# Reshaping a nanobody against a BrnT family toxin

The target was a bacterial toxin of the BrnT family, and the binder was a 115-residue nanobody (VHH). The site was a largely hydrophobic patch of the toxin's strands and adjoining loops, together with a nearby helix and the N terminus.

Target sequence: MKIEFDSNKSEKNSQERGLPFDNVKAFDWQTAVIIPDVRFDYPEPRLTATGFIDERLYVICFTLIAQGISVISFRKANKREVKKYEQQKSFSR

Starting nanobody: QLQLVESGGGLVQAGGSMRLSCAASRNISNFLVGWHRQAPGKQRELVAKILRTFSVYADSVKGRFTISRDNTKNTVYLQMNSLKVEDTAVYYCAATPLGGDPDYWGQGTQVTVSS

Predicted structure:
Amino acid sequence: MKIEFDSNKSEKNSQERGLPFDNVKAFDWQTAVIIPDVRFDYPEPRLTATGFIDERLYVICFTLIAQGISVISFRKANKREVKKYEQQKSFSR
Amino acid sequence: QLQLVESGGGLVQAGGSMRLSCAASRNISNFLVGWHRQAPGKQRELVAKILRTFSVYADSVKGRFTISRDNTKNTVYLQMNSLKVEDTAVYYCAATPLGGDPDYWGQGTQVTVSS
């Protein structure tokens, strides 16, 4: 799967959060929860994925491209998002 | 290993409708699945792509084509309405596992739109 991103956004995220967008390549998509991002009228449709890198939950905002995804933002999941993820996995069981 | 089998292609008159099906050999809920087409003498182009319930379309087909899926049947559909002669192509189903490789492709199905 191709992963594209704006290099300036990745550098800023690395400086501010310690999370270069290249780290998205280690994200576990198989167990991720993916929902549409409908908070705004975006010019391009957006999705959010909550899932693991190693043992920590992260949130990726992205769009679909022909052969993969384009990453918009990348951060650690907050406590509310961790609880929501766990509730969805328990309900799916 | 994933196998994709397209069906539903054939001959249709301009202004008509047709539905293509892409049956997968296993669960594809965590795959990026799409339809591509290749007209004679042209490069293969993206038509539509779906991830879960989220879909994107090529500008040339927006409002006429709808991609959808049935997870209980491991099947992705392309509903094609208001067909035009320029929609004539071989249509391919493709799937890519999220975060993985390779891309999987079906054999293609011919769609011919007559005026």
């Amino acid at each position: 799967m191709k992963i594209e991103f704006d290099s300036n956004k990745s550098e800023k995220n690395s400086q501010e959060r310690g999370l270069p967008f290249d780290n998205v390549k280690a994200f576990d998509w198989q167990t991720a929860v993916i929902i549409p991002d409908v908070r705004f009228d975006y010019p391009e449709p957006r999705l959010t994925a909550t899932g693991f890198i190693d043992e920590r939950l992260y949130v990726i905002c992205f769009t679909l491209i022909a052969q993969g995804i384009s990453v918009i933002s990348f951060r650690k999941a907050n406590k509310r998002e961790v609880k929501k993820y766990e509730q969805q996995k328990s309900f799916s069981r | 290993q994933l196998q994709l089998v397209e069906s539903g292609g054939g001959l249709v008159q301009a202004g008509g409708s047709m539905r293509l099906s892409c049956a997968a050999s296993r669960n594809i809920s965590n795959f990026l699945v799409g339809w591509h087409r290749q007209a004679p003498g042209k490069q293969r182009e993206l038509v539509a792509k779906i991830l879960r319930t989220f879909s994107v379309y090529a500008d040339s087909v927006k409002g006429r084509f709808t991609i959808s899926r049935d997870n209980t049947k491991n099947t992705v559909y392309l509903q094609m309405n208001s067909l035009k002669v320029e929609d004539t192509a071989v249509y391919y189903c493709a799937a890519t596992p999220l975060g993985g490789d390779p891309d999987y492709w079906g054999q293609g199905t011919q769609v011919t739109v007559s005026s």

Every structure and binding outcome here was predicted by computation, and none was measured. Numbering runs sequentially along each chain, with no antibody scheme.

In the starting model, CDR2 lay against target L47, F62, L64 and A66, with framework L46 also touching A66. CDR1 met target Q30, L64 and G68, and CDR3 reached target M1 and W29. Each step made one change to the parent, meaning the best design up to that point, and was judged against it.

## CDR2 and the target's strands

Step 1, L51V, shortened a CDR2 leucine that rested on target F62 and L64. The variant was predicted to bind more weakly and was dropped. It gave no reliable pose, so its contacts were unknown. Valine is shorter and branches closer to the backbone, and it may have failed to reach this hydrophobic surface.

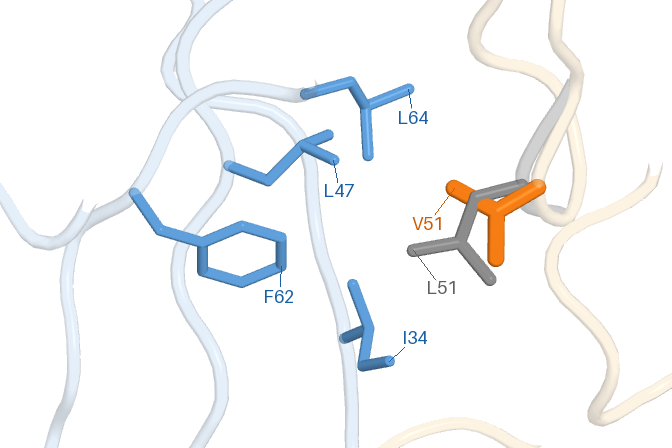
L51V is shown with target I34, L47, F62 and L64, with the old side chain gray, the new one orange and target residues blue. Throughout, dashed lines are the polar contacts of just the one model drawn; only those that persist from model to model count as bonds in the text.

In step 2, F54M replaced a CDR2 phenylalanine that leaned only on target L47. The calculation favored the change, and this design became the parent. Methionine spread across target P45, R46, L47, F62, T63 and L64, probably because a flexible chain could settle where a rigid ring could not.

Other binder residues adjusted too. L51 gained target L47, and R52 formed a hydrogen bond to the backbone of target I34. In CDR1, L32 moved from target L64 and G68 to M1, while N30 left target Q30.

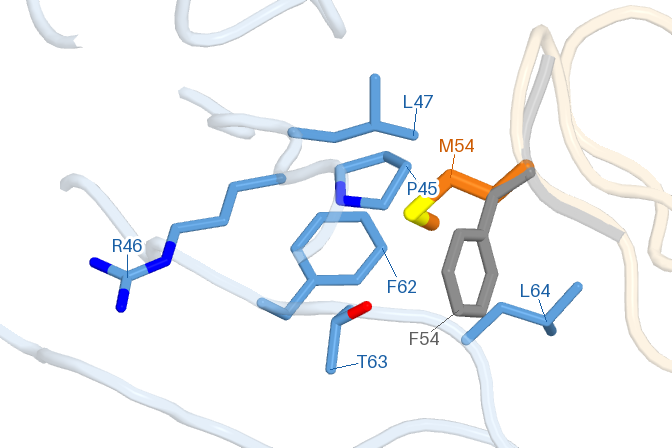
F54M is shown with the old binder laid onto the new pose, among target P45, R46, L47, F62, T63 and L64.

Step 3 was R52K, at the CDR2 arginine that lay against target I34 and L47 and bonded to the I34 backbone. The modelled interface deteriorated, so arginine stayed. Lysine kept the packing but lost the hydrogen bond, and binder M54 slipped off target F62. Positive charge alone was apparently no substitute for the reach and bonding geometry of arginine's guanidinium group.

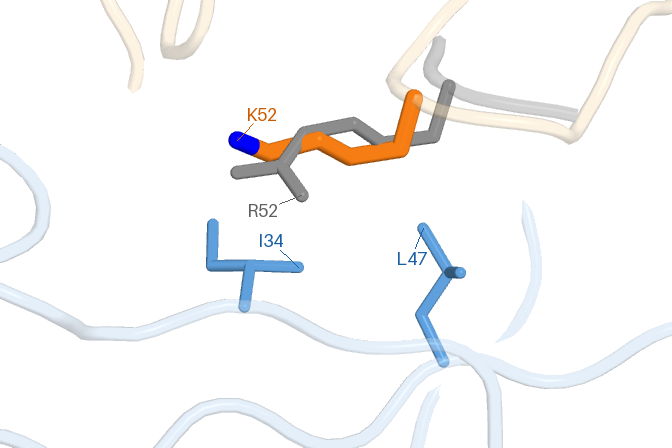
R52K is shown beside target I34 and L47.

## CDR3 and position 54 of CDR2

Step 4, P102R, changed a CDR3 proline that had no lasting contact with the target. The result was predicted to bind more tightly and was carried forward. Arginine made no lasting contact either, but the backbone hydrogen bond between binder G100 and target M1, seen in the starting model, was regained. The benefit was probably indirect, with the removal of proline's constraint letting the loop sit better.

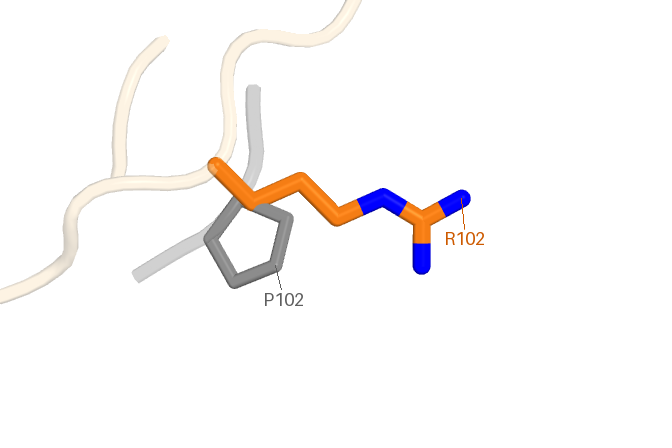
P102R is shown with no target residue close enough to be drawn.

M54G, in step 5, removed the CDR2 side chain that covered target P45 to L47 and F62 to L64. This was expected to be a much weaker binder, and methionine was retained. Glycine only grazed P45, L47 and L64, while binder K49 lost its packing on target L64 and binder R52 lost target L47. New hydrogen bonds from binder N30 to the backbones of target W29 and A32 did not compensate. The likely cost was the loss of buried hydrophobic surface.

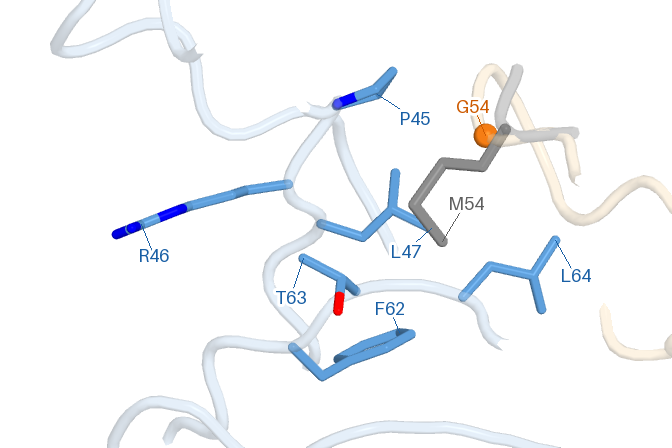
M54G is shown among target P45, R46, L47, F62, T63 and L64.

Step 6, G99I, put a branched side chain on a CDR3 glycine that brushed target M1 and W29. The calculation strongly disfavored it, and it was discarded. No dependable pose emerged. Glycine needs little room and allows unusual backbone angles, and either property could have mattered here.

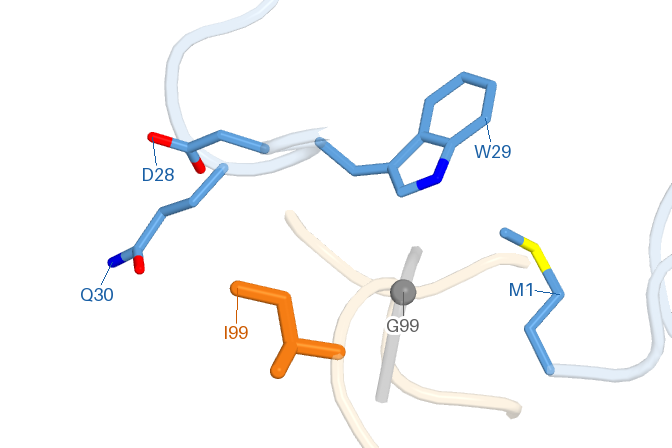
G99I is shown near target M1, D28, W29 and Q30.

The neighboring glycine, whose backbone bonded to that of target M1, was changed in step 7 by G100V. This was predicted to be harmful and was not kept. The hydrogen bond disappeared, leaving valine in faint contact with target M1 and Q30. Although the bond used only backbone atoms, a branched side chain probably hindered the conformation that aligned them.

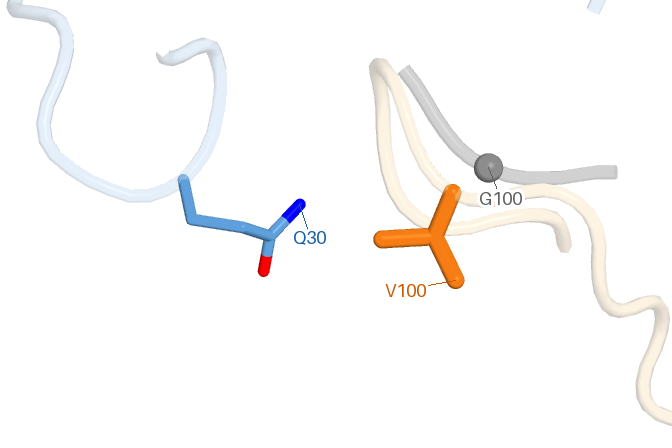
G100V is shown next to target Q30.

Step 8 made T96N, at a CDR3 threonine that only skimmed target M1 in the parent. Predicted binding weakened, so threonine remained. Asparagine touched M1 just as lightly, and the contacts did not explain the difference.

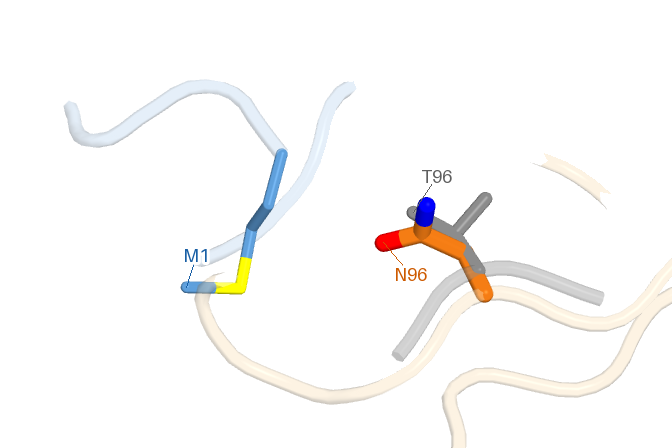
T96N is shown with target M1.

Step 9, M54L, returned to the CDR2 methionine lying across target P45 to L47 and F62 to L64. The modelled interface improved, and the leucine design became the parent. Leucine kept all of that packing except the contact with F62, so wider coverage was not the explanation. It may have offered a similar hydrophobic fit with less flexibility to lose on binding.

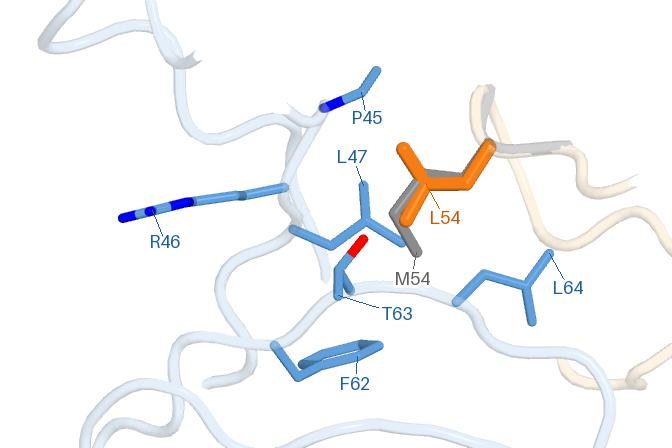
M54L is shown among target P45, R46, L47, F62, T63 and L64.

## The CDR3 proline and the flanks of CDR2

In step 10, P97L replaced a CDR3 proline in glancing contact with target Q30. The variant was predicted to bind far more weakly and was set aside. Leucine did pack against Q30, and binder N30 bonded to the backbones of target W29 and A32, while binder L32 traded target M1 for L64. However, CDR3 lost the backbone hydrogen bonds from L98 to target Q30 and from G100 to target M1. This proline probably held the loop in a shape that supported those bonds.

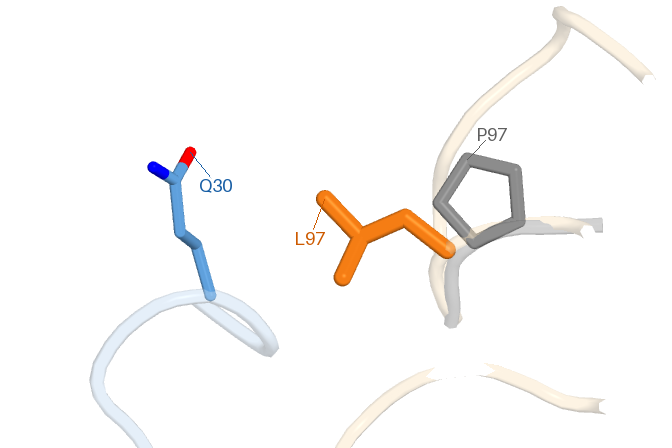
P97L is shown beside target Q30.

Step 11, V56I, enlarged a CDR2 valine that sat on target L64 and I65. The change was predicted to be harmless but brought no clear gain, so the parent stood. Isoleucine kept those contacts and also reached target A66, suggesting that this edge had spare room but offered little reward for filling it.

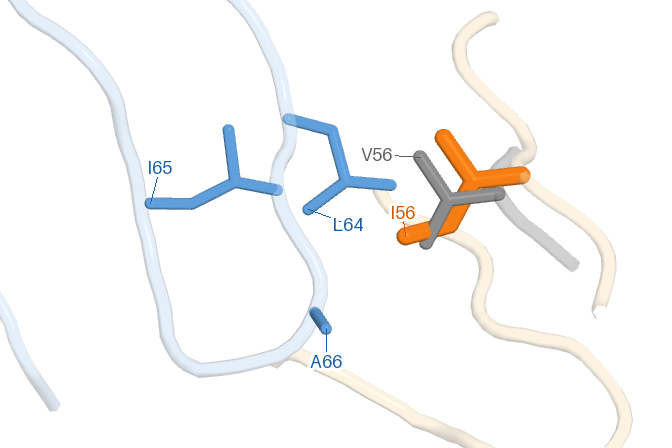
V56I is shown with target L64, I65 and A66.

Step 12 was R52V, again at the arginine that packed against target I34 and L47 and bonded to the I34 backbone. A weaker binder was expected from the model, and the change was rejected. Valine preserved the packing without the bond. Binder N30 gained contact with target I34 and hydrogen bonds to the W29 and A32 backbones, but binder L32 lost target M1 and binder L46 lost target A66. Both lysine and valine gave up arginine's hydrogen bond, which pointed to that bond as its likely advantage.

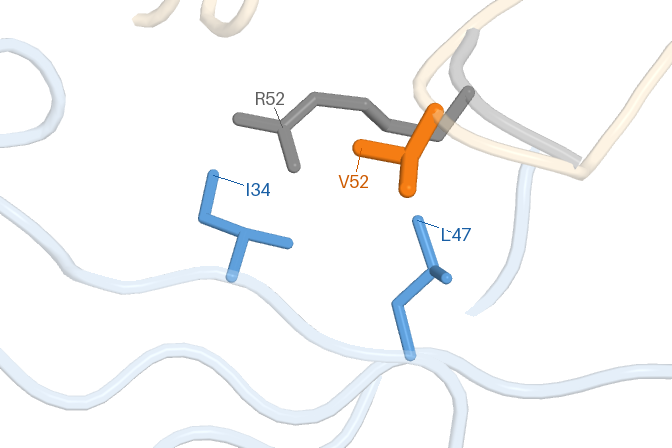
R52V is shown against target I34 and L47.

## CDR3 at the target's helix and N terminus

Step 13, G99M, placed a long, flexible side chain where glycine lightly touched target M1 and W29. The change was predicted to be very harmful, and glycine stayed. As with isoleucine, the binder could not be placed with confidence. Methionine is unbranched, so branching alone seemed unlikely to be the trouble at this position.

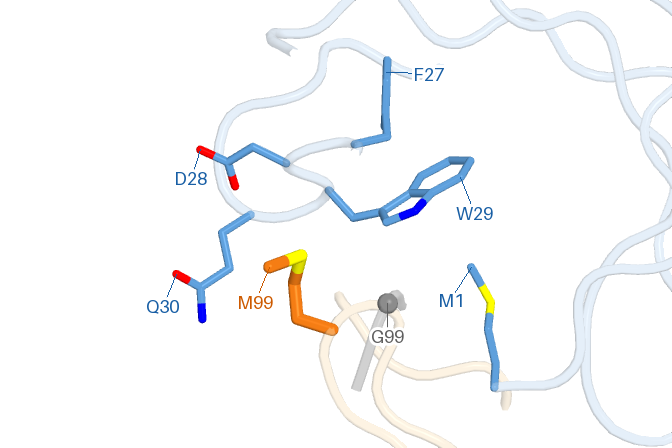
G99M is shown near target M1, F27, D28, W29 and Q30.

In step 14, L98V shortened the CDR3 leucine that rested on target W29 and used its backbone to bond with target Q30. The calculation disfavored it, leaving the parent in place. Valine touched W29 and added target M1, and binder L32 picked up target G68, but the bond to Q30 was gone. The shorter side chain may have shifted the loop away from that partner.

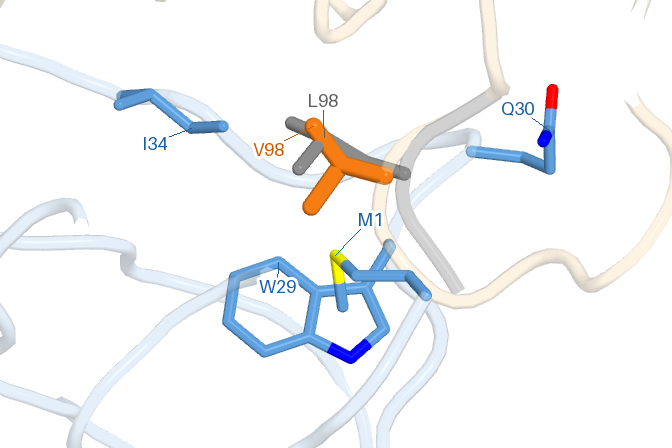
L98V is shown with target M1, W29, Q30 and I34.

Step 15, G99Q, introduced a polar side chain at the glycine that grazed target M1 and W29. The design was predicted to bind more weakly and was not adopted. Glutamine packed against target W29 and Q30 and bonded to the W29 backbone. Binder T96 settled onto target M1, and binder L32 moved from M1 to target L64 and G68. Over in CDR2, R52 lost its bond to target I34 and its contact with L47. Making room for glutamine seemed to shift the whole binder, though its new hydrogen bond may have limited the damage.

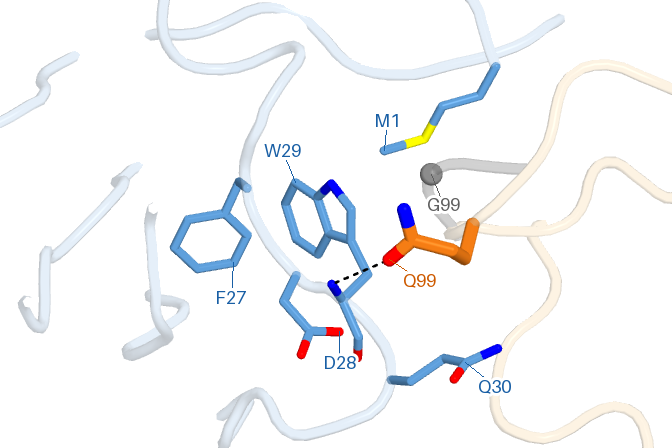
G99Q is shown beside target M1, F27, D28, W29 and Q30.

T96V, in step 16, exchanged a hydroxyl for a methyl group on the CDR3 threonine that skimmed target M1. The modelled interface deteriorated, and threonine was kept. Valine made the same marginal contact, so again the contacts gave no explanation. Since neither polar asparagine nor similarly shaped valine matched threonine, the loop may have needed both its shape and its hydroxyl.

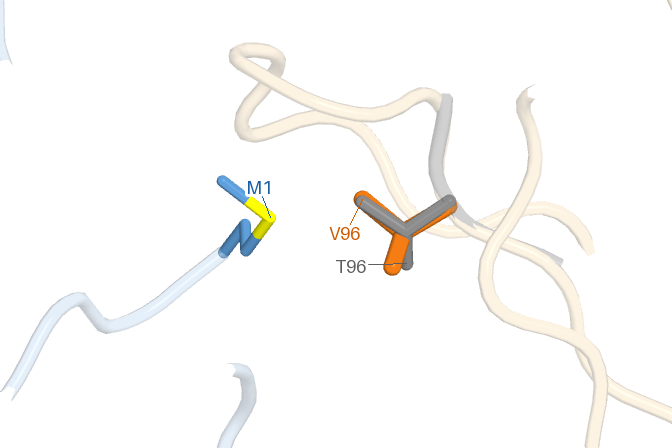
T96V is shown next to target M1.

Step 17, G99Y, put an aromatic ring on the glycine that lay just within reach of target M1 and W29. This was expected to be a far weaker binder and was dropped. Tyrosine packed against target W29 and Q30, and binder L32 gained target L64 and G68. Yet the backbone bonds from binder L98 to target Q30 and from binder G100 to target M1 both broke. As with P97L, added packing apparently came at the expense of loop geometry.

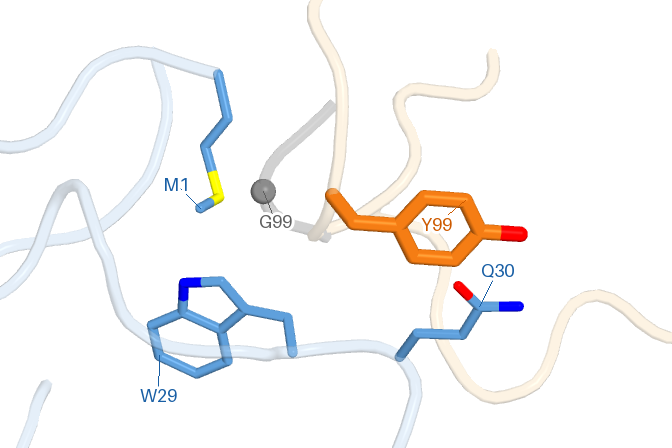
G99Y is shown with target M1, W29 and Q30.

## The whole interface

The best design overall came from step 9 and carried F54L+P102R relative to the start, with position 54 having passed through methionine. It was predicted to bind far more tightly than the starting nanobody, and its interface was modelled with confidence.

Final nanobody: QLQLVESGGGLVQAGGSMRLSCAASRNISNFLVGWHRQAPGKQRELVAKILRTLSVYADSVKGRFTISRDNTKNTVYLQMNSLKVEDTAVYYCAATPLGGDRDYWGQGTQVTVSS

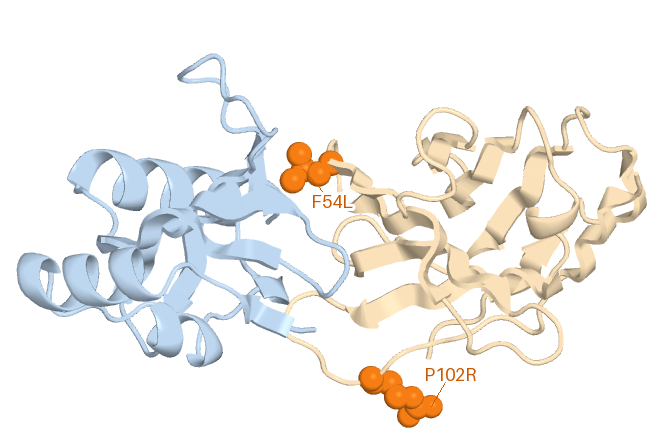
The whole final complex is shown with the target pale blue, the binder pale orange and the side chains that differ from the start as orange spheres.

On the target's strands, the predictions favored aliphatic side chains of moderate size from CDR2. At binder position 54, against target P45, R46, L47, T63 and L64, leucine was preferred to methionine and methionine to phenylalanine, while glycine was very costly. Leucine was preferred to valine at 51, over target L47, F62 and L64, and either valine or isoleucine served at 56. Arginine was favored at 52, probably for its bond to the target I34 backbone. Binder K49, bonded to the target A66 backbone, and binder L32 and L46 completed the interface but were never varied.

At the helix and N terminus, the predictions favored a CDR3 shaped to make backbone hydrogen bonds to target Q30 and M1. That meant threonine at binder position 96, proline at 97, leucine at 98 against target W29, glycines at 99 and 100, and arginine over proline at 102. The changes to avoid, by these calculations, were stripping hydrophobic bulk from 51 or 54, adding side chains at 99 or 100, and gaining local packing at the cost of the loop's backbone hydrogen bonds.